Scientist: The target is a DUF2294 family protein from Thermoleophilia: MQGADVPLEGPDLTEAISAAMIALYARVYDHDRTSAITYINEDVVVCILKDILTSEETRLVAEGLHGAVIDKRVAFQTETEDEFTAAIERLTQRRVVAFMSANQTSPGIASELFFLEPRDPAEPAVSALVDV

The starting nanobody, numbered sequentially along its chain, is: QVQLVETGGGLVQAGGSLRLSCATSGFDLDLSLAGWYRQAPGKERELVASILGGIFTIYADSVKGRFTISRDNAKNTISLEMNSLKPDDTAVYYCNILDIVKPDGDNWGQGTQVTVSS

Predicted structure:
């Protein structure tokens, strides 16, 4: 019975990725208003997270300290890179070869961009990273 | 050690209800894609419902509006409430959990039989 899971496709996949990114953000930021939307185009996965700032971060931005807020967000994304990429690899069943982040404080938006290894046209569909 | 145990199956008349439960251990349910799958004789296993975190759920079209998946982190359980059951819902139902960030294989229970009589 162990083996490959039933793979997610289309909107189910993009919604699962959004939920995974929200869950990973929620481990560090006590802020339950963050929403996400995910797009997949060929070898690129883009997850846009909105309403990312905590009440404290919003106050810091209002005080002109947006640079410090961005620095902390970059540190979080750097420290969490392995978990972000693992989640993408598990859900897409494809290898991540590059990861990039961007952050904006006005409005509070982040993007998590993943570059996937291109598929070999001859490769069987079930040869993805999933294993038991 | 990870473990999954399904309970709650049985025989029920069409239009009736059942609640399946999946007792889990060794998983972080906040970072797991958990789901219920079913397999009728001679058919491929199909997704019934999945949940990730507390915010993402999906349902097969054939069960939407009738079935509800839920999780209880305090009790380490994943549940499937099945209402308005039809003979076509007859199958062995399996719980499956996939940790989305840690490398491990798929984790399946032994299954629980649901039989819906006319």
């Amino acid at each position: 019975m162990q083996g490959a899971d039933v793979p997610l496709e289309g909107p189910d996949l993009t919604e699962a990725i959004s939920a995974a990114m929200i869950a990973l953000y929620a481990r560090v930021y006590d802020h339950d208003r963050t929403s996400a939307i995910t797009y997949i185009n060929e070898d690129v996965v883009v997850c846009i997270l909105k309403d990312i700032l905590t009440s404290e971060e919003t106050r810091l931005v209002a005080e002109g300290l947006h640079g410090a807020v961005i620095d902390k967000r970059v540190a979080f994304q750097t420290e969490t890179e392995d978990e972000f990429t693992a989640a993408i690899e598990r859900l897409t069943q494809r290898r991540v070869v590059a990861f990039m982040s961007a952050n904006q404080t006005s409005p509070g938006i982040a993007s998590e961009l993943f570059f996937l290894e291109p598929r070999d046209p001859a490769e069987p569909a079930v040869s993805a990273l999933v294993d038991v | 050690q990870v473990q999954l145990v399904e309970t709650g199956g049985g025989l029920v008349q069409a239009g009736g209800s059942l609640r399946l439960s999946c007792a889990t251990s060794g998983f972080d349910l906040d970072l797991s894609l958990a789901g219920w799958y079913r397999q009728a004789p001679g058919k491929e296993r199909e997704l019934v419902a999945s949940i990730l975190g507390g915010i993402f759920t999906i349902y097969a079209d054939s069960v939407k509006g009738r079935f509800t998946i839920s999780r209880d982190n305090a009790k380490n359980t994943i549940s499937l409430e099945m209402n308005s059951l039809k003979p076509d819902d007859t199958a062995v139902y399996y719980c499956n959990i996939l940790d989305i960030v840690k490398p491990d294989g798929d984790n399946w229970g032994q299954g629980t039989q649901v039989t819906v009589s006319s």

Colleague: All structures and binding effects here are computed estimates, untested by experiment.

Scientist: Would the L31F+P103G variant bind better or worse than the starting nanobody?

Colleague: Far worse, by prediction. L31 in CDR1 rests against the target's helical A23, L24 and R27, while P103 in CDR3 only grazes target R90. The variant has no reliable placement, and either mutation could be responsible.

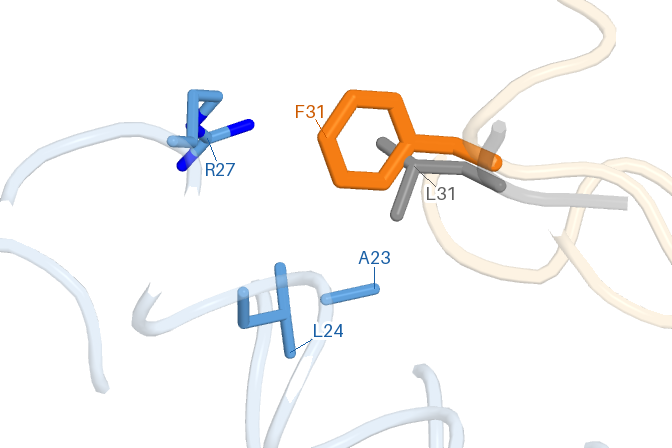
L31F is shown with the old side chain gray, the new one orange, and target A23, L24 and R27 blue. Dashes in these pictures mark polar contacts in a single prediction; the text goes by what most predictions agree on, which may be fewer bonds.

Scientist: Explain what L31Y does to binding.

Colleague: It greatly impairs predicted binding, leaving no convincing bound arrangement. Tyrosine may be too bulky or polar for the target patch that leucine covers.

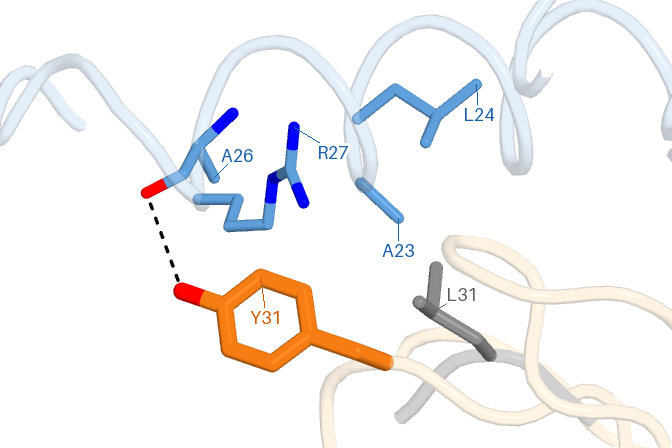
L31Y is shown beside target A23, L24, A26 and R27.

Scientist: Does L52N bind less or more avidly than the best design so far?

Colleague: Much less avidly, the predictions say. L52 in CDR2 covers target A16, A19 and A20, whereas the variant docks uncertainly. Those alanine methyl groups offer no hydrogen bonds, so they probably suit asparagine's amide poorly.

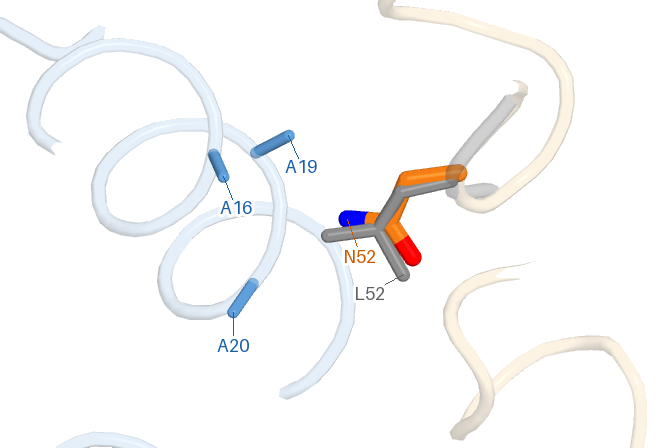
L52N is overlaid on the earlier pose beside target A16, A19 and A20.

Scientist: Would L98F bind better or worse?

Colleague: Neither; predicted binding is about the same, so leucine stays. Phenylalanine keeps this CDR3 position against target R90 and adds target A4, while binder V101 picks up target A87. The extra contacts bring no evident benefit.

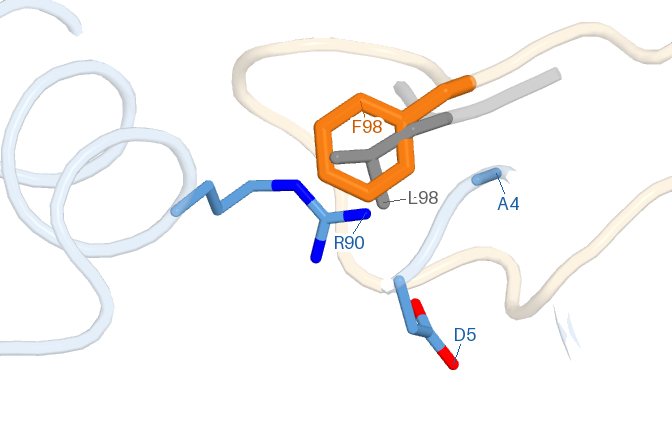
L98F appears with target A4, D5 and R90.

Scientist: What does L31H+D99E do to binding?

Colleague: It is expected to impair binding severely. Originally, L31 lies against a target helix and D99's backbone hydrogen-bonds to target R90. The variant cannot be placed reliably. Losing leucine may matter, as L31Y suggests, but this trial cannot separate the mutations.

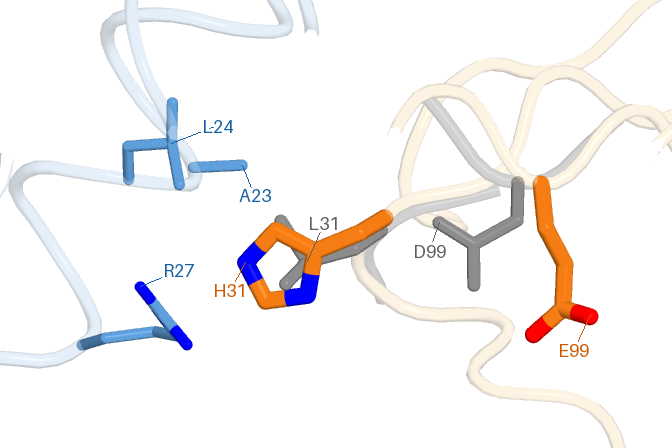
L31H+D99E is overlaid on the earlier pose with target A23, L24 and R27.

Scientist: Does D106W bind less or more avidly?

Colleague: About equally avidly in the model, so it is not kept. D106 in CDR3 brushes target Q2 and G3, and tryptophan settles against G3. Covering this possibly flexible end of the target may offer little.

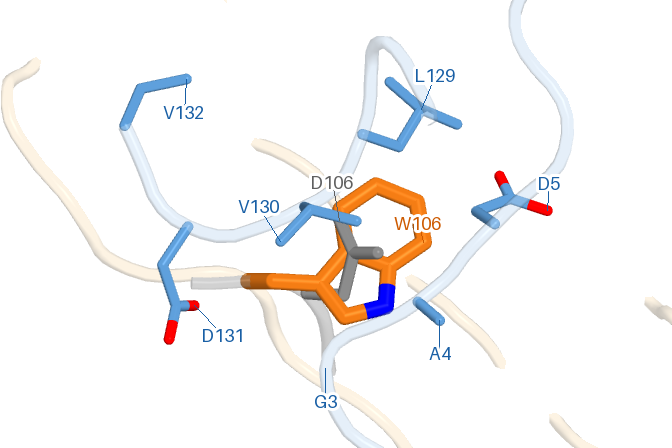
D106W appears with target G3 to D5 and L129 to V132.

Scientist: Would L52I+G105R bind better or worse?

Colleague: Far worse, by prediction. L52 covers the target's alanine patch, G105 in CDR3 has no lasting contact, and the variant has no dependable fit. Isoleucine's different branching could disturb packing, or replacing glycine could distort the loop.

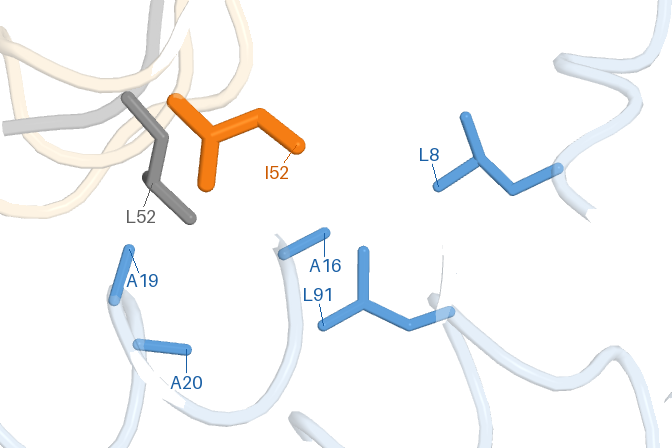
L52I appears with target L8, A16, A19, A20 and L91.

Scientist: Explain what I100L does to binding.

Colleague: It enhances predicted binding and becomes the best design so far. This CDR3 residue retains its packing and backbone-to-backbone hydrogen bond with target A87, but trades target A20 for L91. Leucine branches farther from the backbone, which may help it meet that larger hydrophobic partner.

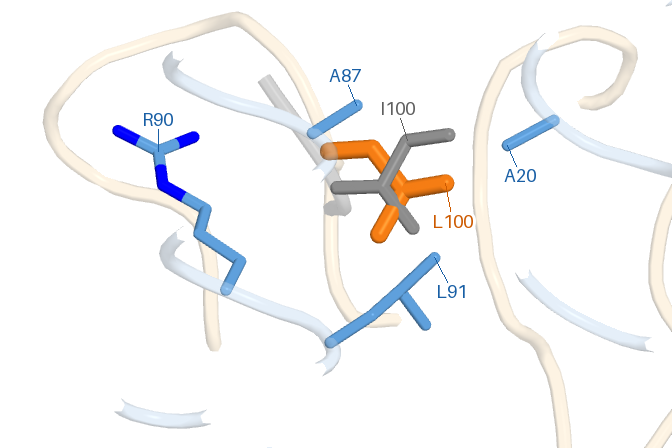
I100L is shown among target A20, A87, R90 and L91.

Scientist: With L100 in place, does V101T bind less or more avidly?

Colleague: Much less avidly, as modeled. V101 in CDR3 leans on target E83, but with threonine no trustworthy complex emerges. The two side chains have similar shapes, so the cost may lie in burying a hydroxyl where a methyl sits.

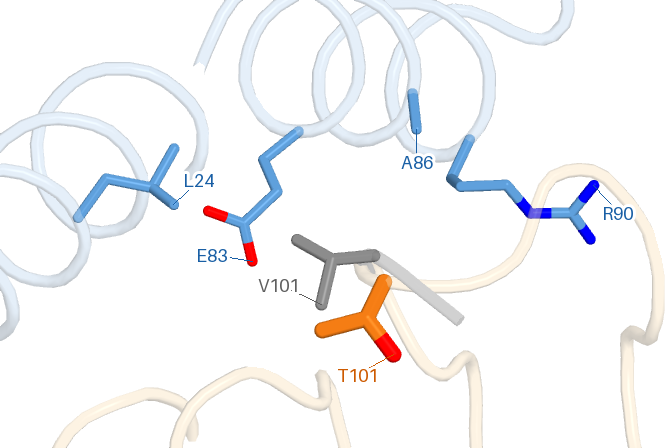
V101T appears with target L24, E83, A86 and R90.

Scientist: Would V101W+K102W bind better or worse than the best design so far?

Colleague: The prediction is far worse. Beforehand, V101 touches target E83 and K102's backbone hydrogen-bonds to target R90; afterward, the nanobody's position is uncertain. The large rings may crowd CDR3, though this trial isolates neither.

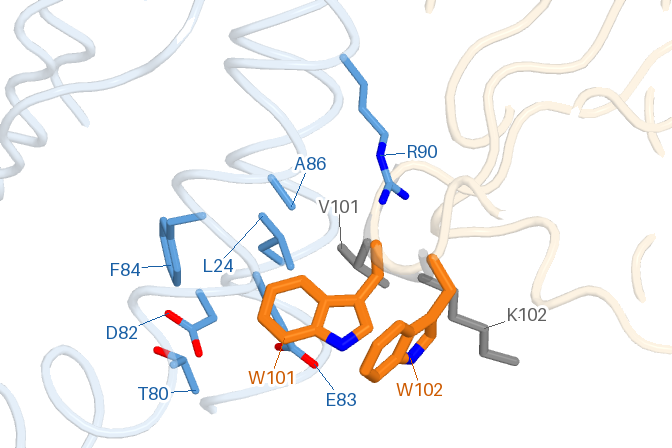
V101W+K102W is overlaid on the earlier pose near target E83, F84, A86 and R90.

Scientist: What does F56A+L100I do to binding?

Colleague: It impairs predicted binding. F56 in CDR2 spans target E15, A16 and A19, whereas alanine reaches only E15, although binder I55 gains target A19 and I22. Position 100 switches from target L91 back to A20. That undoes an earlier gain, so F56A's own cost is unclear.

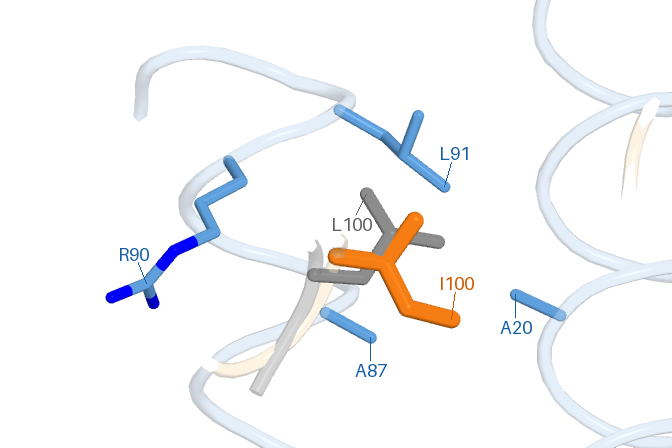
L100I is shown among target A20, A87, R90 and L91.

Scientist: Does V101W alone bind less or more avidly?

Colleague: Far less avidly, by prediction. Valine's fit against target E83 gives way to an unresolved placement, even without K102W. Together with V101T, this suggests the position needs something both compact and nonpolar.

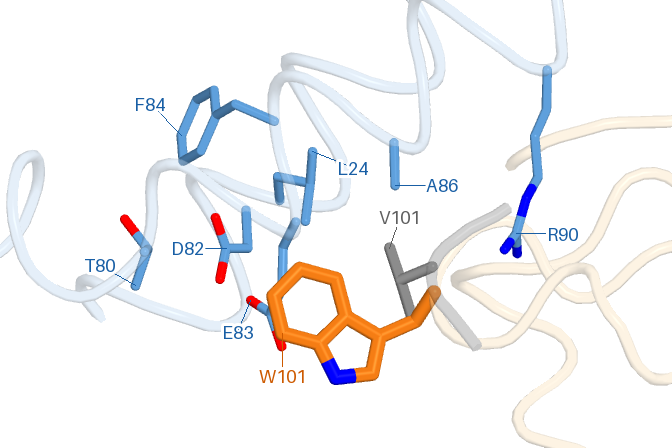
V101W is overlaid on the earlier pose near target L24, E83, F84 and A86.

Scientist: Would I58K+D99P bind better or worse?

Colleague: Better in the predictions, and both mutations carry forward. I58 in CDR2 touches target L8 and D12; lysine gives up L8 but adds a salt bridge to D12. P99 preserves the backbone hydrogen bond to target R90. Binder I55 gains target A19 as F56 loses it, and binder W108 gains target A4. Charge pairing, a stiffer CDR3, or both could explain the improvement.

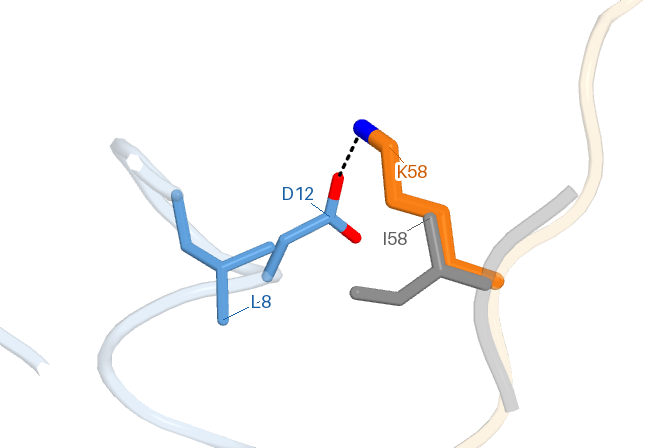
I58K appears with target L8 and D12.

Scientist: Explain what adding D104G does to binding.

Colleague: It enhances computed binding, giving a new best design so far. D104 in CDR3 hardly reaches target R90, whereas glycine hydrogen-bonds to it through the backbone, although binder W108 loses target A4. Glycine's conformational freedom probably lets the loop turn toward the arginine.

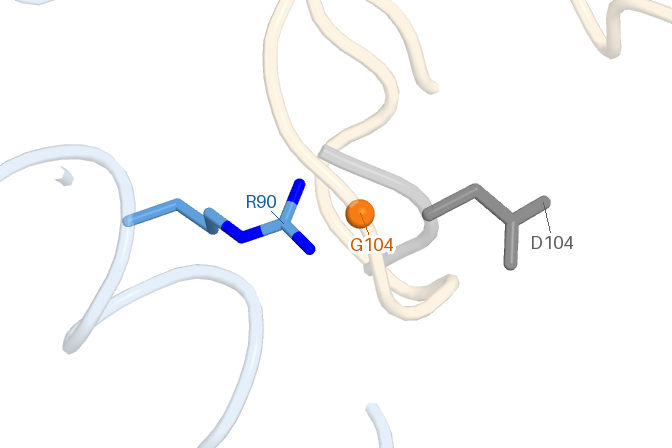
D104G is shown beside target R90.

Scientist: Does L100F bind less or more avidly than that design?

Colleague: Much less avidly, as predicted. Phenylalanine keeps target A87 and L91 and adds A20, while binder K58 gains target L8 and binder I55 loses target S18. These contacts do not explain so large a drop, though the ring may fit the space awkwardly.

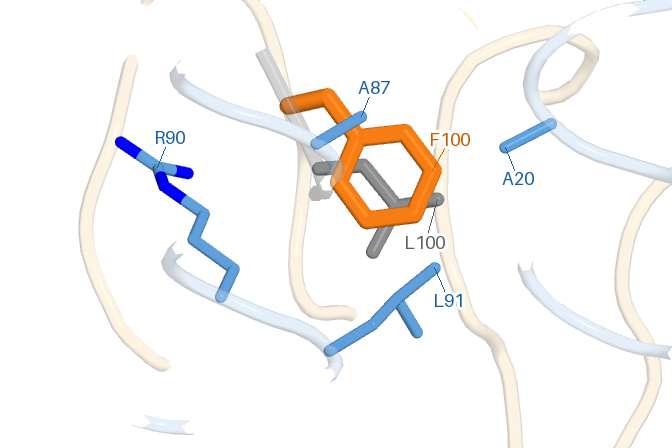
L100F is shown among target A20, A87, R90 and L91.

Scientist: Would P99Y+L100T bind better or worse?

Colleague: It is expected to bind far worse. P99's backbone bonds to target R90 and L100 nestles against target A87 and L91, but the variant finds no credible docking. Losing proline's rigidity or leucine's hydrophobic reach could each contribute.

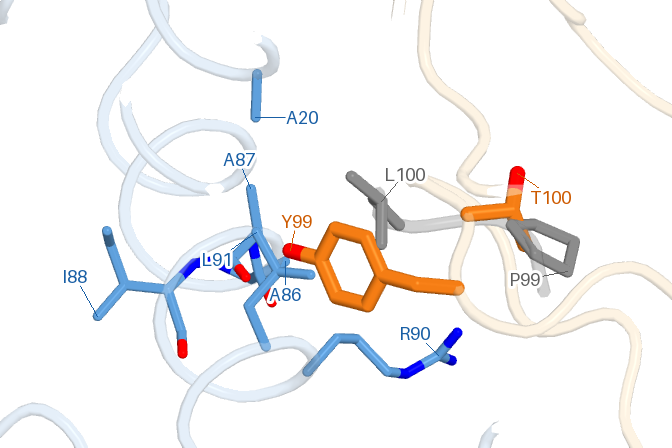
P99Y+L100T is overlaid on the earlier pose near target A20, A87, R90 and L91.

Scientist: What does L98R do to binding?

Colleague: It impairs predicted binding. Leucine lies against target A4 and R90, while arginine only skims R90. Binder K102 and G104 lose their backbone hydrogen bonds to R90, though G105 gains one. Repulsion between the arginines may rearrange the loop.

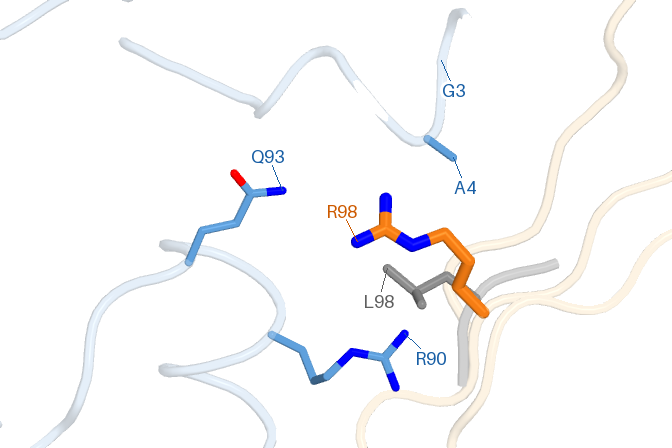
L98R appears with target G3, A4, R90 and Q93.

Scientist: Which design is best overall?

Colleague: The one carrying I58K+D99P+I100L+D104G, which has a confidently modeled interface and is predicted to bind far better than the start: QVQLVETGGGLVQAGGSLRLSCATSGFDLDLSLAGWYRQAPGKERELVASILGGIFTKYADSVKGRFTISRDNAKNTISLEMNSLKPDDTAVYYCNILPLVKPGGDNWGQGTQVTVSS

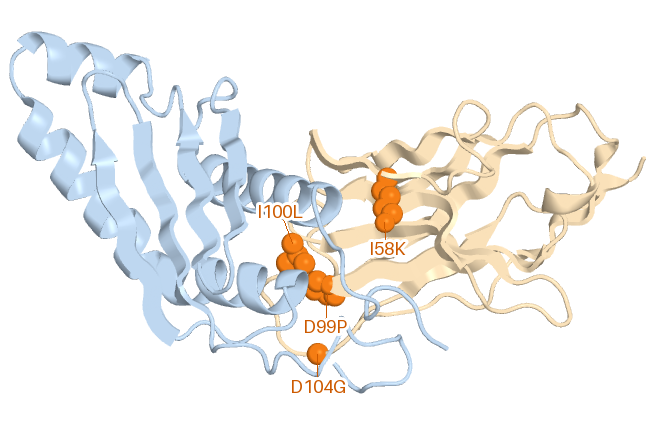
The whole complex shows the target in pale blue, the nanobody in pale orange, and the changes I58K+D99P+I100L+D104G as orange spheres.

Scientist: What does this target want from a binder?

Colleague: The predictions favor closely fitted aliphatic side chains against its helices: L31 on target A23, L24 and R27, L52 on target A16 and A19, L100 on target A87 and L91, and V101 on target E83. They also favor a CDR3 that offers backbone hydrogen bonds to target R90, here from P99, K102 and G104, with leucine or phenylalanine at binder position 98. In CDR2, F56 covers target E15 and A16 and positive K58 pairs with target D12, though neither contribution is isolated.

They disfavor tyrosine at binder position 31, phenylalanine at 100 and tryptophan at 101, along with polar replacements at 52 or 101 and a positive charge at 98. Matching shape and polarity appears to matter more than adding bulk or contacts.